# Nanobody Mutations Against an SH3 Domain-Containing Protein

The target is an SH3 domain-containing protein from *Leptotrichia* sp. OH3620_COT-345.

Target sequence: MLKVGKIYVVSYKDGYIDVRNQADSTSQISENLLNGTQIMKYSQEGDRCYVKFPLKSGGALSKDIGYIHKSQLKK

Starting nanobody, numbered sequentially along the chain: QVQLQESGGGLVQAGGSLRLSCAASGTTLSYYSTGWYRQAPGKEREFVATIQSYGSTLYADSVKGRFTISRDNAKNTVYLQMNSLKPEDTAVYYCAVRDDEYEEIKYWGQGTQVTVSS

This is the structural model for those sequences.
Amino acid sequence: MLKVGKIYVVSYKDGYIDVRNQADSTSQISENLLNGTQIMKYSQEGDRCYVKFPLKSGGALSKDIGYIHKSQLKK
Amino acid sequence: QVQLQESGGGLVQAGGSLRLSCAASGTTLSYYSTGWYRQAPGKEREFVATIQSYGSTLYADSVKGRFTISRDNAKNTVYLQMNSLKPEDTAVYYCAVRDDEYEEIKYWGQGTQVTVSS
């Protein structure tokens, strides 16, 4: 259950990150996000953040939750 | 031993086009994400474009609509087609192979110079 998210910014040495469809780095990649992209973080389990992210079509956040490692986000 | 050999750089007038190539040996590019980075004098290396193992692509905002990344699996080569070049695109361009599972760049090429004159 998601309540109120907080804005975080993608920041990683590779210039972009992969959003995963499960909290597992071997799971499918849902999206790639450039550094500087703002995402909405709702919760965190271990090192994996529970997020909604902007779609490539722009403007709208994803309907499904994605997973990003905490080290790839900055507040 | 993995080697990435960039080619196709050079001097071009603003508005012109170049195609960079990154030919790999010792690894199979279709198993990885392969991308291009660039570094201008006095600046940090920056992301340009990547093509994932499954074929989806990502571009930095500064090049979107002008640059196209592609891969030829039979030649084990990734290309960067650069159109509508600007002086701001002047940089050394590096090919990079990334292991998506570890989210780490494993191999870097040596770079090829692109110079765009006004």

Every structure here is modelled, and every effect on binding is a computational estimate, drawn from how a structure prediction model scored the interface, not a laboratory measurement.

## 1. Ser56Thr + Glu104Ser

This mutant changes one residue in CDR2 (Ser56Thr) and one in CDR3 (Glu104Ser). Computed binding stays about level, so the parent sequence is kept. In the parent, Ser56 makes only slight contact with the target's Asn32, and Thr56 has no lasting contact at all. Glu104 forms a salt bridge with the target's Lys13, while Ser104 merely brushes Lys13 and Asp14. A serine has no charge to offer a lysine, yet the prediction hardly moves. Perhaps this salt bridge contributes little, although a small effect of Ser56Thr could be masking its loss.

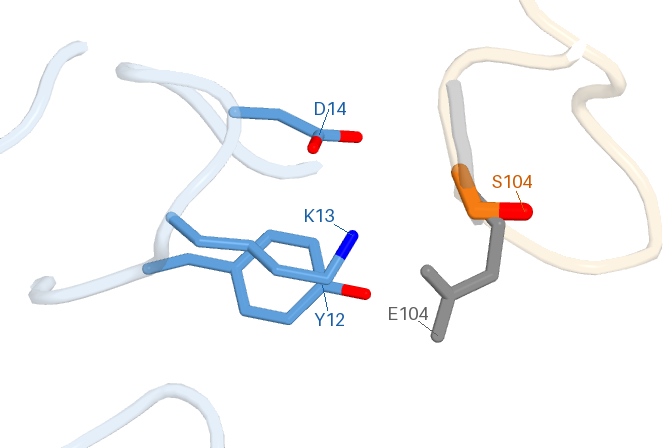
Glu104Ser, with the old side chain in gray and the new one in orange, beside the target's Tyr12, Lys13 and Asp14 in blue. Each close-up shows one of several predicted models, with close polar atoms joined by dashes; only those that persist from model to model count as bonds in the text.

## 2. Ser56Leu + Glu104Leu

The same two positions now both receive leucine. Computed binding goes down, and neither mutation is carried forward. The model does not place this mutant reliably against the target, so there are no new contacts to read. What is at stake is known: the light touch of Ser56 on the target's Asn32 and the salt bridge from Glu104 to Lys13. Losing that salt bridge cannot be the whole story, because serine at 104 loses it too at little predicted cost. A likelier reason is that bulky, greasy side chains suit these polar surroundings poorly. The pair does not show which leucine matters more.

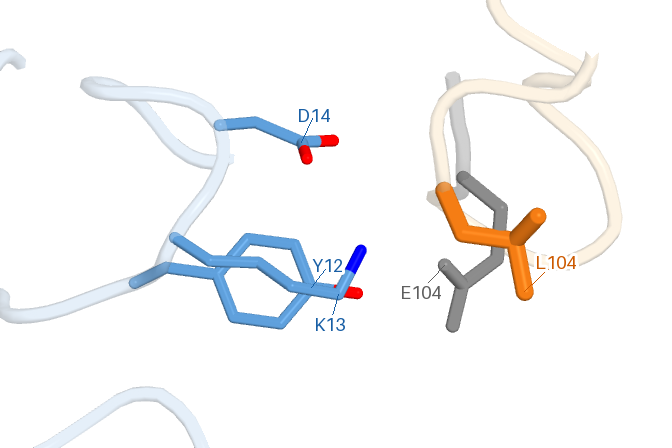
Glu104Leu beside the target's Tyr12, Lys13 and Asp14.

## 3. Tyr54Arg + Glu103Asp

One mutation is in CDR2 (Tyr54Arg), the other in CDR3 (Glu103Asp). Computed binding goes up, and both become part of the parent sequence. Tyr54 has no steady partner on the target, whereas Arg54 reaches Gln28 and Ile29, if only lightly. At 103, the shorter aspartate keeps the backbone hydrogen bond to the target's Tyr12, the packing against that ring and the hydrogen bond to Gln72. It also remains near Asp18, a like charge, and the salt bridge that Glu103 made with Arg20 is no longer seen. Aspartate probably serves here because it keeps the negative charge on a smaller side chain. The two mutations arrive together, so the gain cannot be assigned to either.

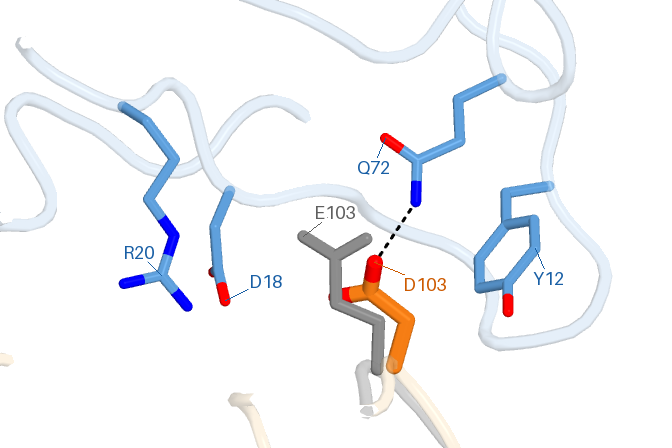
Glu103Asp beside the target's Tyr12, Asp18, Arg20 and Gln72.

## 4. Leu58Gln + Glu101Arg

Here a CDR2 leucine becomes glutamine and a CDR3 glutamate becomes arginine. Computed binding goes down sharply, and the parent sequence stands. Leu58 packs against the target's Tyr16, Asn32 and Leu34, and Glu101 packs against Thr26. The mutant has no dependable predicted pose, so its own contacts cannot be described. Glutamine is polar where leucine was greasy, which probably weakens the packing around Leu34. Glu101Arg also reverses a charge, and this pair cannot show how much of the damage comes from that.

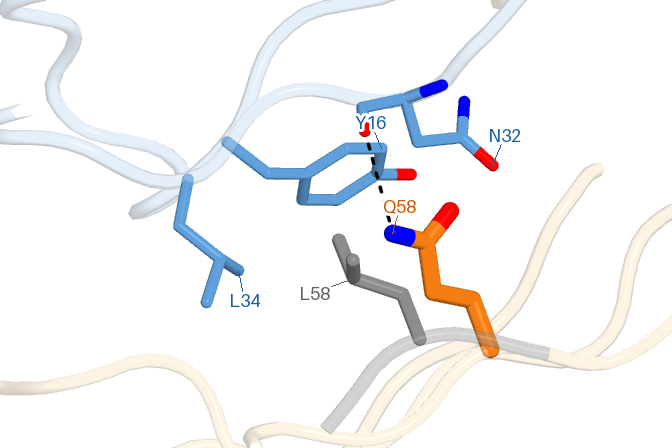
Leu58Gln beside the target's Tyr16, Asn32 and Leu34.

## 5. Thr50Pro + Asp100Asn

This mutant puts proline at 50 in CDR2 and asparagine at 100 in CDR3. Computed binding drops a long way, and neither mutation is kept. Thr50 packs on the target's Tyr16. Asp100 gives a backbone hydrogen bond to Arg20 and sits uncomfortably near Asp18, another negative charge. Asparagine would remove that repulsion, so charge offers no reason for a loss at 100. Suspicion therefore leans towards proline at 50, but the mutations are not separated and the mutant's pose is too uncertain to settle it.

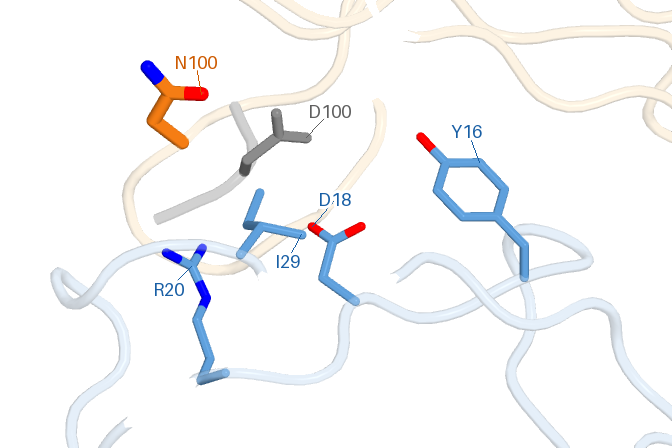
Asp100Asn, laid onto the earlier design's pose, with the target's Tyr16, Asp18, Arg20 and Ile29.

## 6. Ile105Leu

A single CDR3 mutation swaps isoleucine for leucine, its isomer. Computed binding falls sharply, and the parent keeps Ile105. That residue packs against the target's Asp14, and the mutant has no trustworthy pose to compare with it. The two side chains match in size and greasiness, so neither property explains the result. They differ only in where they branch, which suggests that shape matters here, but the contacts do not prove it.

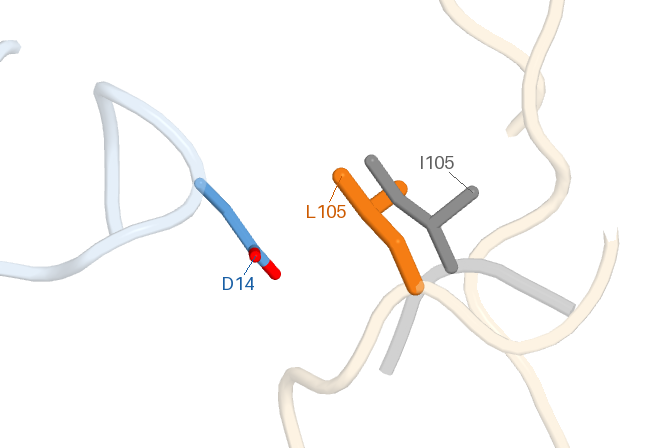
Ile105Leu beside the target's Asp14.

## 7. Asp100Pro

Position 100 in CDR3 is changed again, this time alone and to proline. Computed binding goes down, and Asp100 remains. On paper, the exchange looks favorable. Pro100 keeps the backbone hydrogen bond to the target's Arg20 and removes the negative charge beside Asp18. Elsewhere, Thr57 gains a backbone hydrogen bond to Lys56, Arg98 a hydrogen bond to Tyr16, and Asp103 a salt bridge with Arg20. The only listed loss is Asp103's hydrogen bond to Gln72. These contacts do not account for the decline.

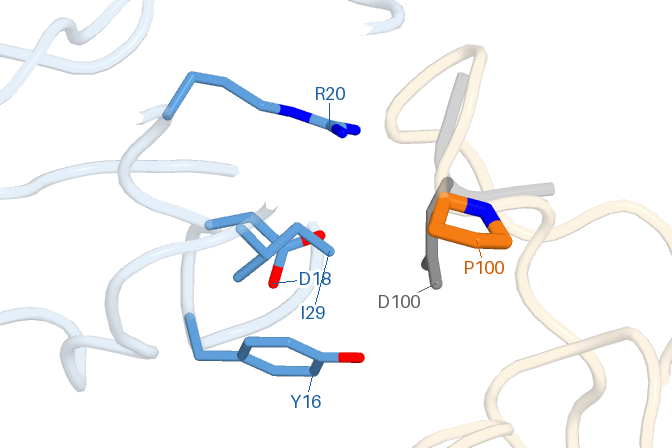
Asp100Pro beside the target's Tyr16, Asp18, Arg20 and Ile29.

## 8. Leu58Pro

This mutant carries one CDR2 mutation, leucine to proline at 58. Down goes computed binding, and Leu58 stays. Pro58 still packs on the target's Asn32 but loses Tyr16 and Leu34. Nearby residues pick up new contacts: Gln52 and Arg54 each hydrogen-bond to Asn32, and Arg54 also packs on Ile29. These additions do not rescue the prediction. The smaller proline probably covers too little of the greasy surface that leucine fills.

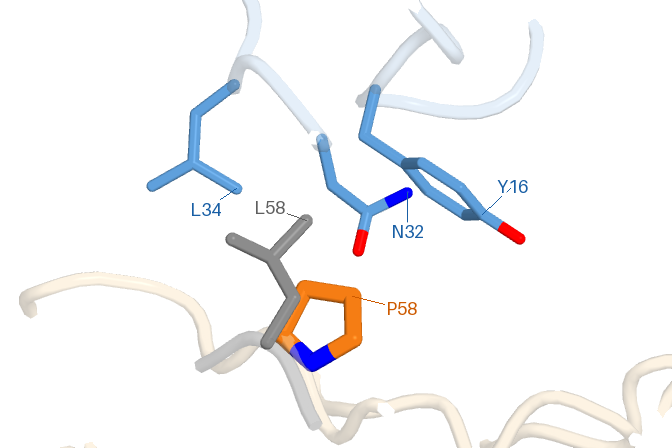
Leu58Pro beside the target's Tyr16, Asn32 and Leu34.

## 9. Gln52Asn

Glutamine 52 in CDR2 becomes asparagine, one carbon shorter with the same amide group. Computed binding goes up, and Asn52 joins the parent sequence. Gln52 only grazes the target's Asp18, Ile29 and Asn32, whereas Asn52 packs firmly on Ile29. The neighborhood shifts as well. Ser33 now packs on Tyr16 and hydrogen-bonds to Asp18, and Thr50 hydrogen-bonds to Tyr16. In exchange, Asp100 gives up its backbone hydrogen bond to Arg20 and its awkward closeness to Asp18, and Asp103 no longer packs on Tyr12. The smaller side chain may simply let CDR2 settle better against the target.

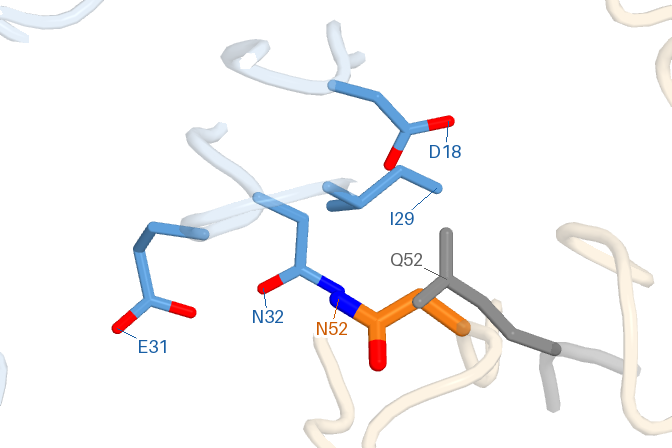
Gln52Asn beside the target's Asp18, Ile29, Glu31 and Asn32.

## 10. Arg54Met

The arginine introduced earlier at 54, in CDR2, is replaced by methionine. Computed binding goes down, so Arg54 stays. In the current parent, Arg54 packs on the target's Ser30, while Met54 finds no stable partner. The backbone hydrogen bond from Asp100 to Ser25 also disappears. Methionine is long but uncharged and greasy, which probably suits this polar spot less well than arginine. Because this mutation is tested alone, it gives direct predicted support for arginine over methionine at 54.

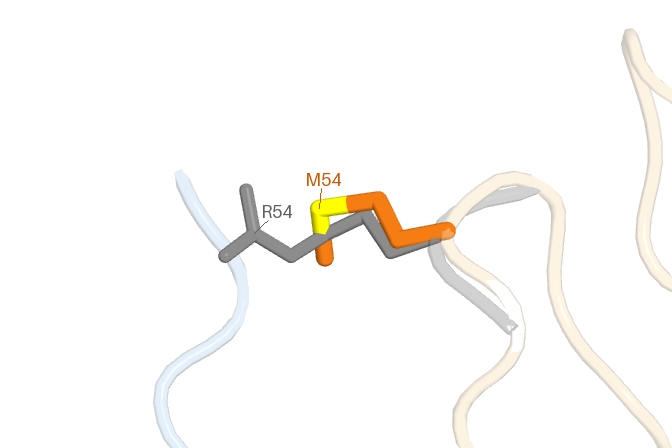
Arg54Met, with the old binder laid onto the new pose and no target residue close enough to be drawn.

## 11. Ser33Leu + Leu58His

The first mutation is in CDR1 (Ser33Leu), the second in CDR2 (Leu58His). Computed binding collapses, and the parent is unchanged. Ser33 packs on the target's Tyr16 and hydrogen-bonds to Asp18. Leu58 packs on Tyr16, Asn32, Leu33 and Leu34. The mutant itself is not placed with confidence. The chemistry looks reversed at both sites: leucine cannot hydrogen-bond to Asp18, and histidine is more polar than the leucine it replaces. Either mismatch could contribute, and the pair does not tell them apart.

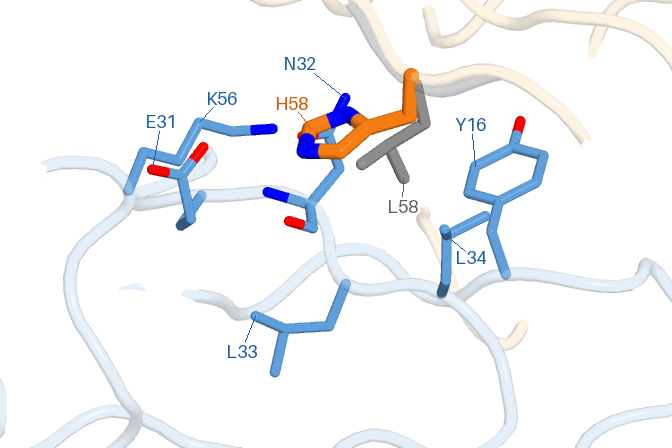
Leu58His, laid onto the earlier design's pose, with the target's Tyr16, Glu31, Asn32, Leu33, Leu34 and Lys56.

## 12. Tyr32Arg + Glu101Ser

Tyrosine 32 in CDR1 becomes arginine, and glutamate 101 in CDR3 becomes serine. Computed binding goes up, and both mutations enter the parent sequence. Neither Tyr32 nor Arg32 has a steady contact with the target. At 101, the hydrogen bond to the target's Ser25 comes from the binder's backbone, and it survives the change of side chain. Other contacts are actually lost: Ser33 packing on Tyr16, Asn52 packing on Ile29, and the backbone hydrogen bond from Asp100 to Ser25. The contacts therefore do not explain the gain, nor can it be credited to one mutation.

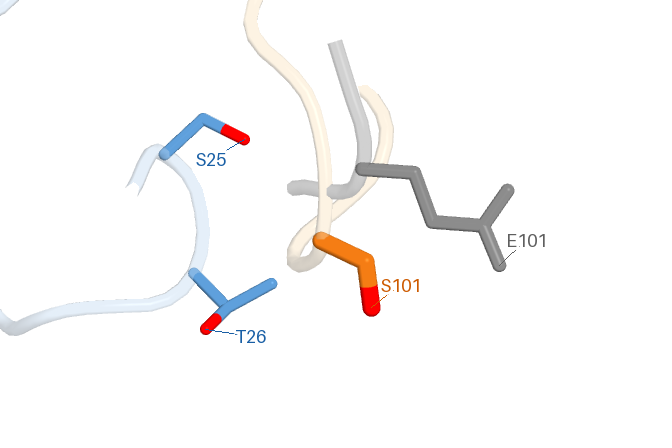
Glu101Ser beside the target's Ser25 and Thr26.

## 13. Thr50Phe + Thr57Ser

Both mutations are in CDR2, one to a large aromatic residue and one to a smaller relative of threonine. Computed binding plunges, and both threonines remain. Thr50 hydrogen-bonds to the target's Tyr16 and packs on it, while Thr57 gives a backbone hydrogen bond to Lys56. No reliable pose emerges for the mutant. Phenylalanine is much bulkier than threonine and its side chain cannot hydrogen-bond, so it is the likelier culprit, though Thr57Ser is not cleared.

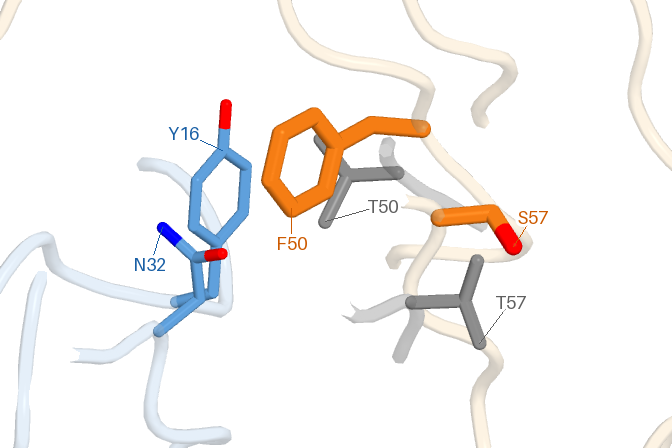
Thr50Phe and Thr57Ser, with the target's Tyr16 and Asn32.

## 14. Asp100Tyr

Position 100 in CDR3 now receives tyrosine. Computed binding stays about where it was, and the parent retains Asp100. The aspartate has only light contact with the target's Arg20, Ser25 and Thr26. Tyr100 looks busier: it gives a backbone hydrogen bond to Arg20, and its side chain packs on Thr26 and hydrogen-bonds to that residue's backbone. The larger aromatic side chain finds more to touch, but the extra contacts bring no predicted advantage.

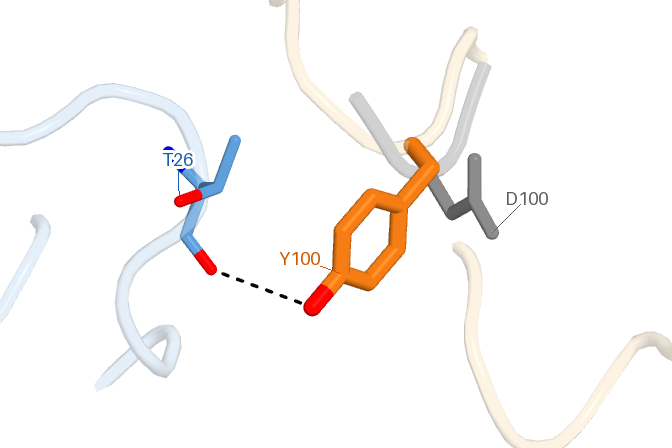
Asp100Tyr beside the target's Thr26.

## 15. Ser53Leu + Thr57Glu

Two CDR2 positions change, 53 to leucine and 57 to glutamate. Computed binding goes down, and neither mutation is adopted. Leu53 does pack on the target's Ile29, which Ser53 only skims. Glu57, however, loses the backbone hydrogen bond that Thr57 gives Lys56 and is left with faint contact, despite a charge opposite to lysine's. Ser56 gains a hydrogen bond to Asn32, while Arg54 stops packing on Ser30. The added greasy contact seems not to repay these losses, but the two mutations remain entangled.

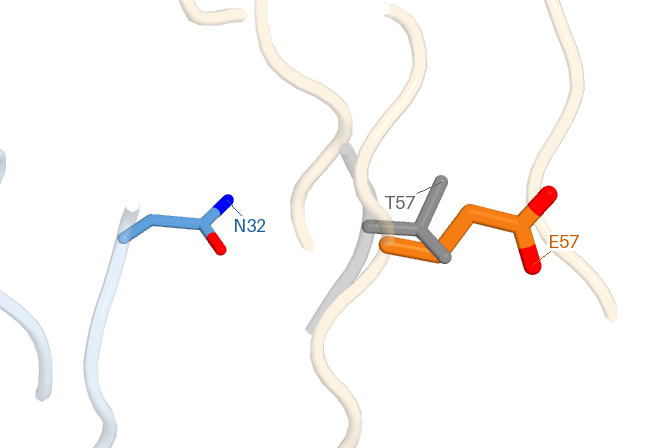
Thr57Glu, with the target's Asn32.

## 16. Thr50Leu

A lone CDR2 mutation turns threonine 50 into leucine. Computed binding goes far down, and Thr50 is retained. Leu50 packs on the target's Tyr16 and Asn32, so packing has not vanished, but the hydrogen bond to Tyr16 has. Ser33 also loses its hydrogen bond to Asp18, Ser56 its hydrogen bond to Glu31, and Arg54 its packing on Ser30. New contacts appear from Asn52 to Asn32, Arg54 to the backbone of Ile29, and Arg98 to Asp14, without compensating. A greasy side chain that cannot hydrogen-bond to Tyr16 is probably a poor substitute here.

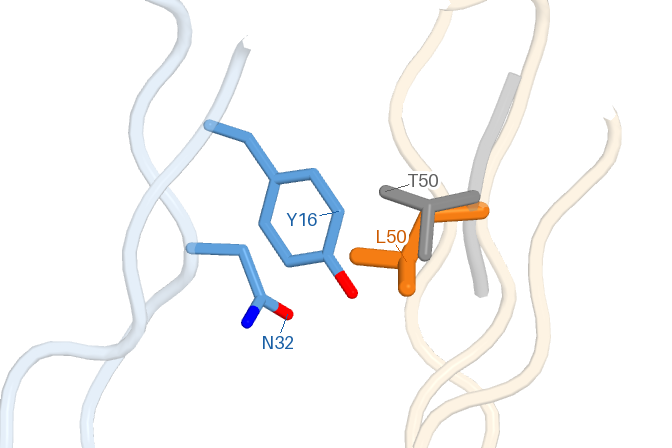
Thr50Leu beside the target's Tyr16 and Asn32.

## 17. Tyr102Gln

In CDR3, tyrosine 102 becomes glutamine. Computed binding barely changes, and the parent sequence is kept. Tyr102 has only glancing contact with the target's Arg20 and Ser25, and Gln102 has nothing steady. Exchanging an aromatic side chain for a polar one probably matters little because so little rests on it.

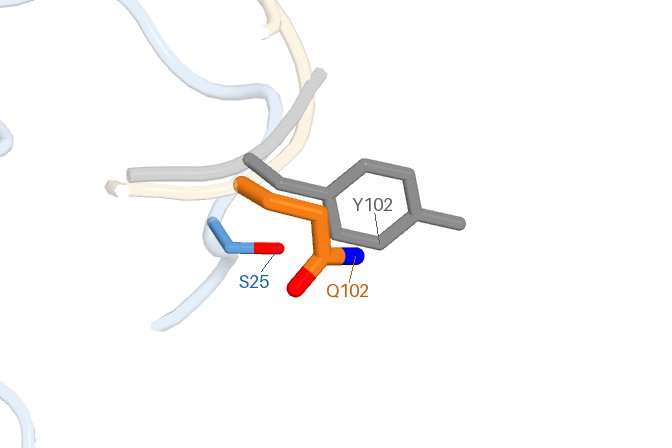
Tyr102Gln beside the target's Ser25.

## 18. Ser33Arg + Ser56Ala

One serine in CDR1 becomes arginine, and one in CDR2 becomes alanine. Computed binding falls steeply, and both serines stay. Ser33 hydrogen-bonds to the target's Asp18. Ser56 hydrogen-bonds to Glu31 and gives a backbone hydrogen bond to Asn32. The mutant's pose is not dependable. Arginine's charge should suit Asp18, so its much greater size is the likelier difficulty at 33. Alanine, for its part, cannot replace the side-chain hydrogen bond to Glu31, and the pair leaves the blame shared.

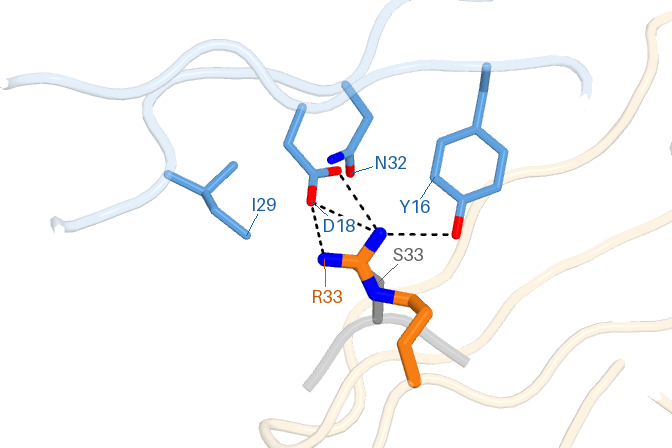
Ser33Arg beside the target's Tyr16, Asp18, Ile29 and Asn32.

## 19. Leu58Phe

Leucine 58 in CDR2 is replaced by phenylalanine, which is also greasy but larger and aromatic. Computed binding goes down heavily, and Leu58 is kept. It packs on the target's Tyr16, Asn32, Leu33 and Leu34, and no confident arrangement is found for Phe58. Since greasiness is preserved, the extra bulk is the probable problem.

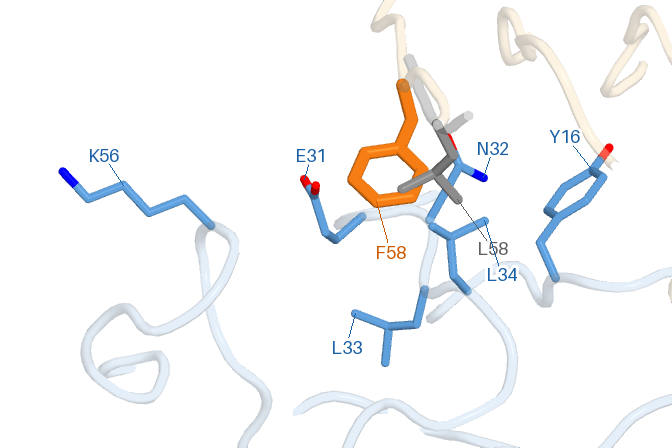
Leu58Phe beside the target's Tyr16, Glu31, Asn32, Leu33, Leu34 and Lys56.

## The final design

The best design is the parent sequence left after the last mutant. It carries Tyr32Arg, Gln52Asn, Tyr54Arg, Glu101Ser and Glu103Asp, and its computed binding is far above that of the starting nanobody. The model has moderate confidence in its interface.

Final sequence: QVQLQESGGGLVQAGGSLRLSCAASGTTLSYRSTGWYRQAPGKEREFVATINSRGSTLYADSVKGRFTISRDNAKNTVYLQMNSLKPEDTAVYYCAVRDDSYDEIKYWGQGTQVTVSS

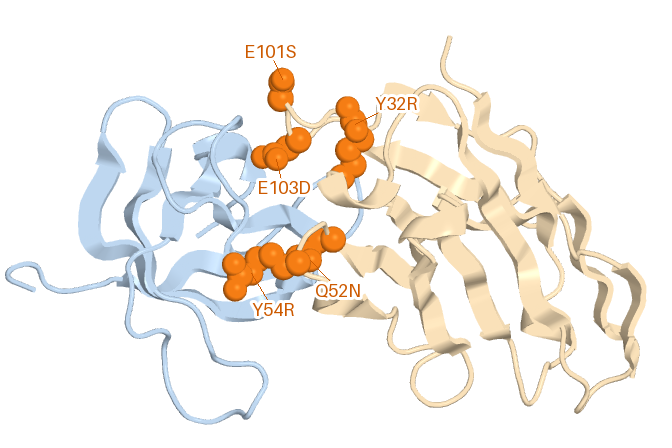
The whole final complex, with the target in pale blue, the binder in pale orange, and the side chains that differ from the start as orange spheres.

## What this target wants from a binder

The predictions favor a compact, greasy side chain at 58, against the target's Tyr16, Leu33 and Leu34. Leucine outperforms proline and phenylalanine when each is tested alone, and mutants with glutamine or histidine there also fall, though alongside second mutations. At 50, they favor a small side chain that can hydrogen-bond to Tyr16: leucine alone is costly, and the mutants containing proline or phenylalanine fare no better. Isoleucine at 105, against Asp14, does not tolerate even leucine.

Around these sits a polar rim. Small serines at 33 and 56 hydrogen-bond to Asp18 and Glu31, and large or greasy replacements appear only in mutants that lose ground. Asparagine suits 52, and arginine is preferred to methionine at 54. An acid at 103 faces Tyr12, Arg20 and Gln72; aspartate is in the better design, but it arrived with Tyr54Arg. Arg98 forms salt bridges with Asp14 and Asp18, which makes a positive charge there look sensible, although no mutant tests it.

Positions 102 and 104 appear more forgiving, though leucine at 104 is best avoided. Position 100 accepts tyrosine but not proline. Above all, the predictions advise against bulk at 50 and 58, and against judging a mutation by its number of contacts alone.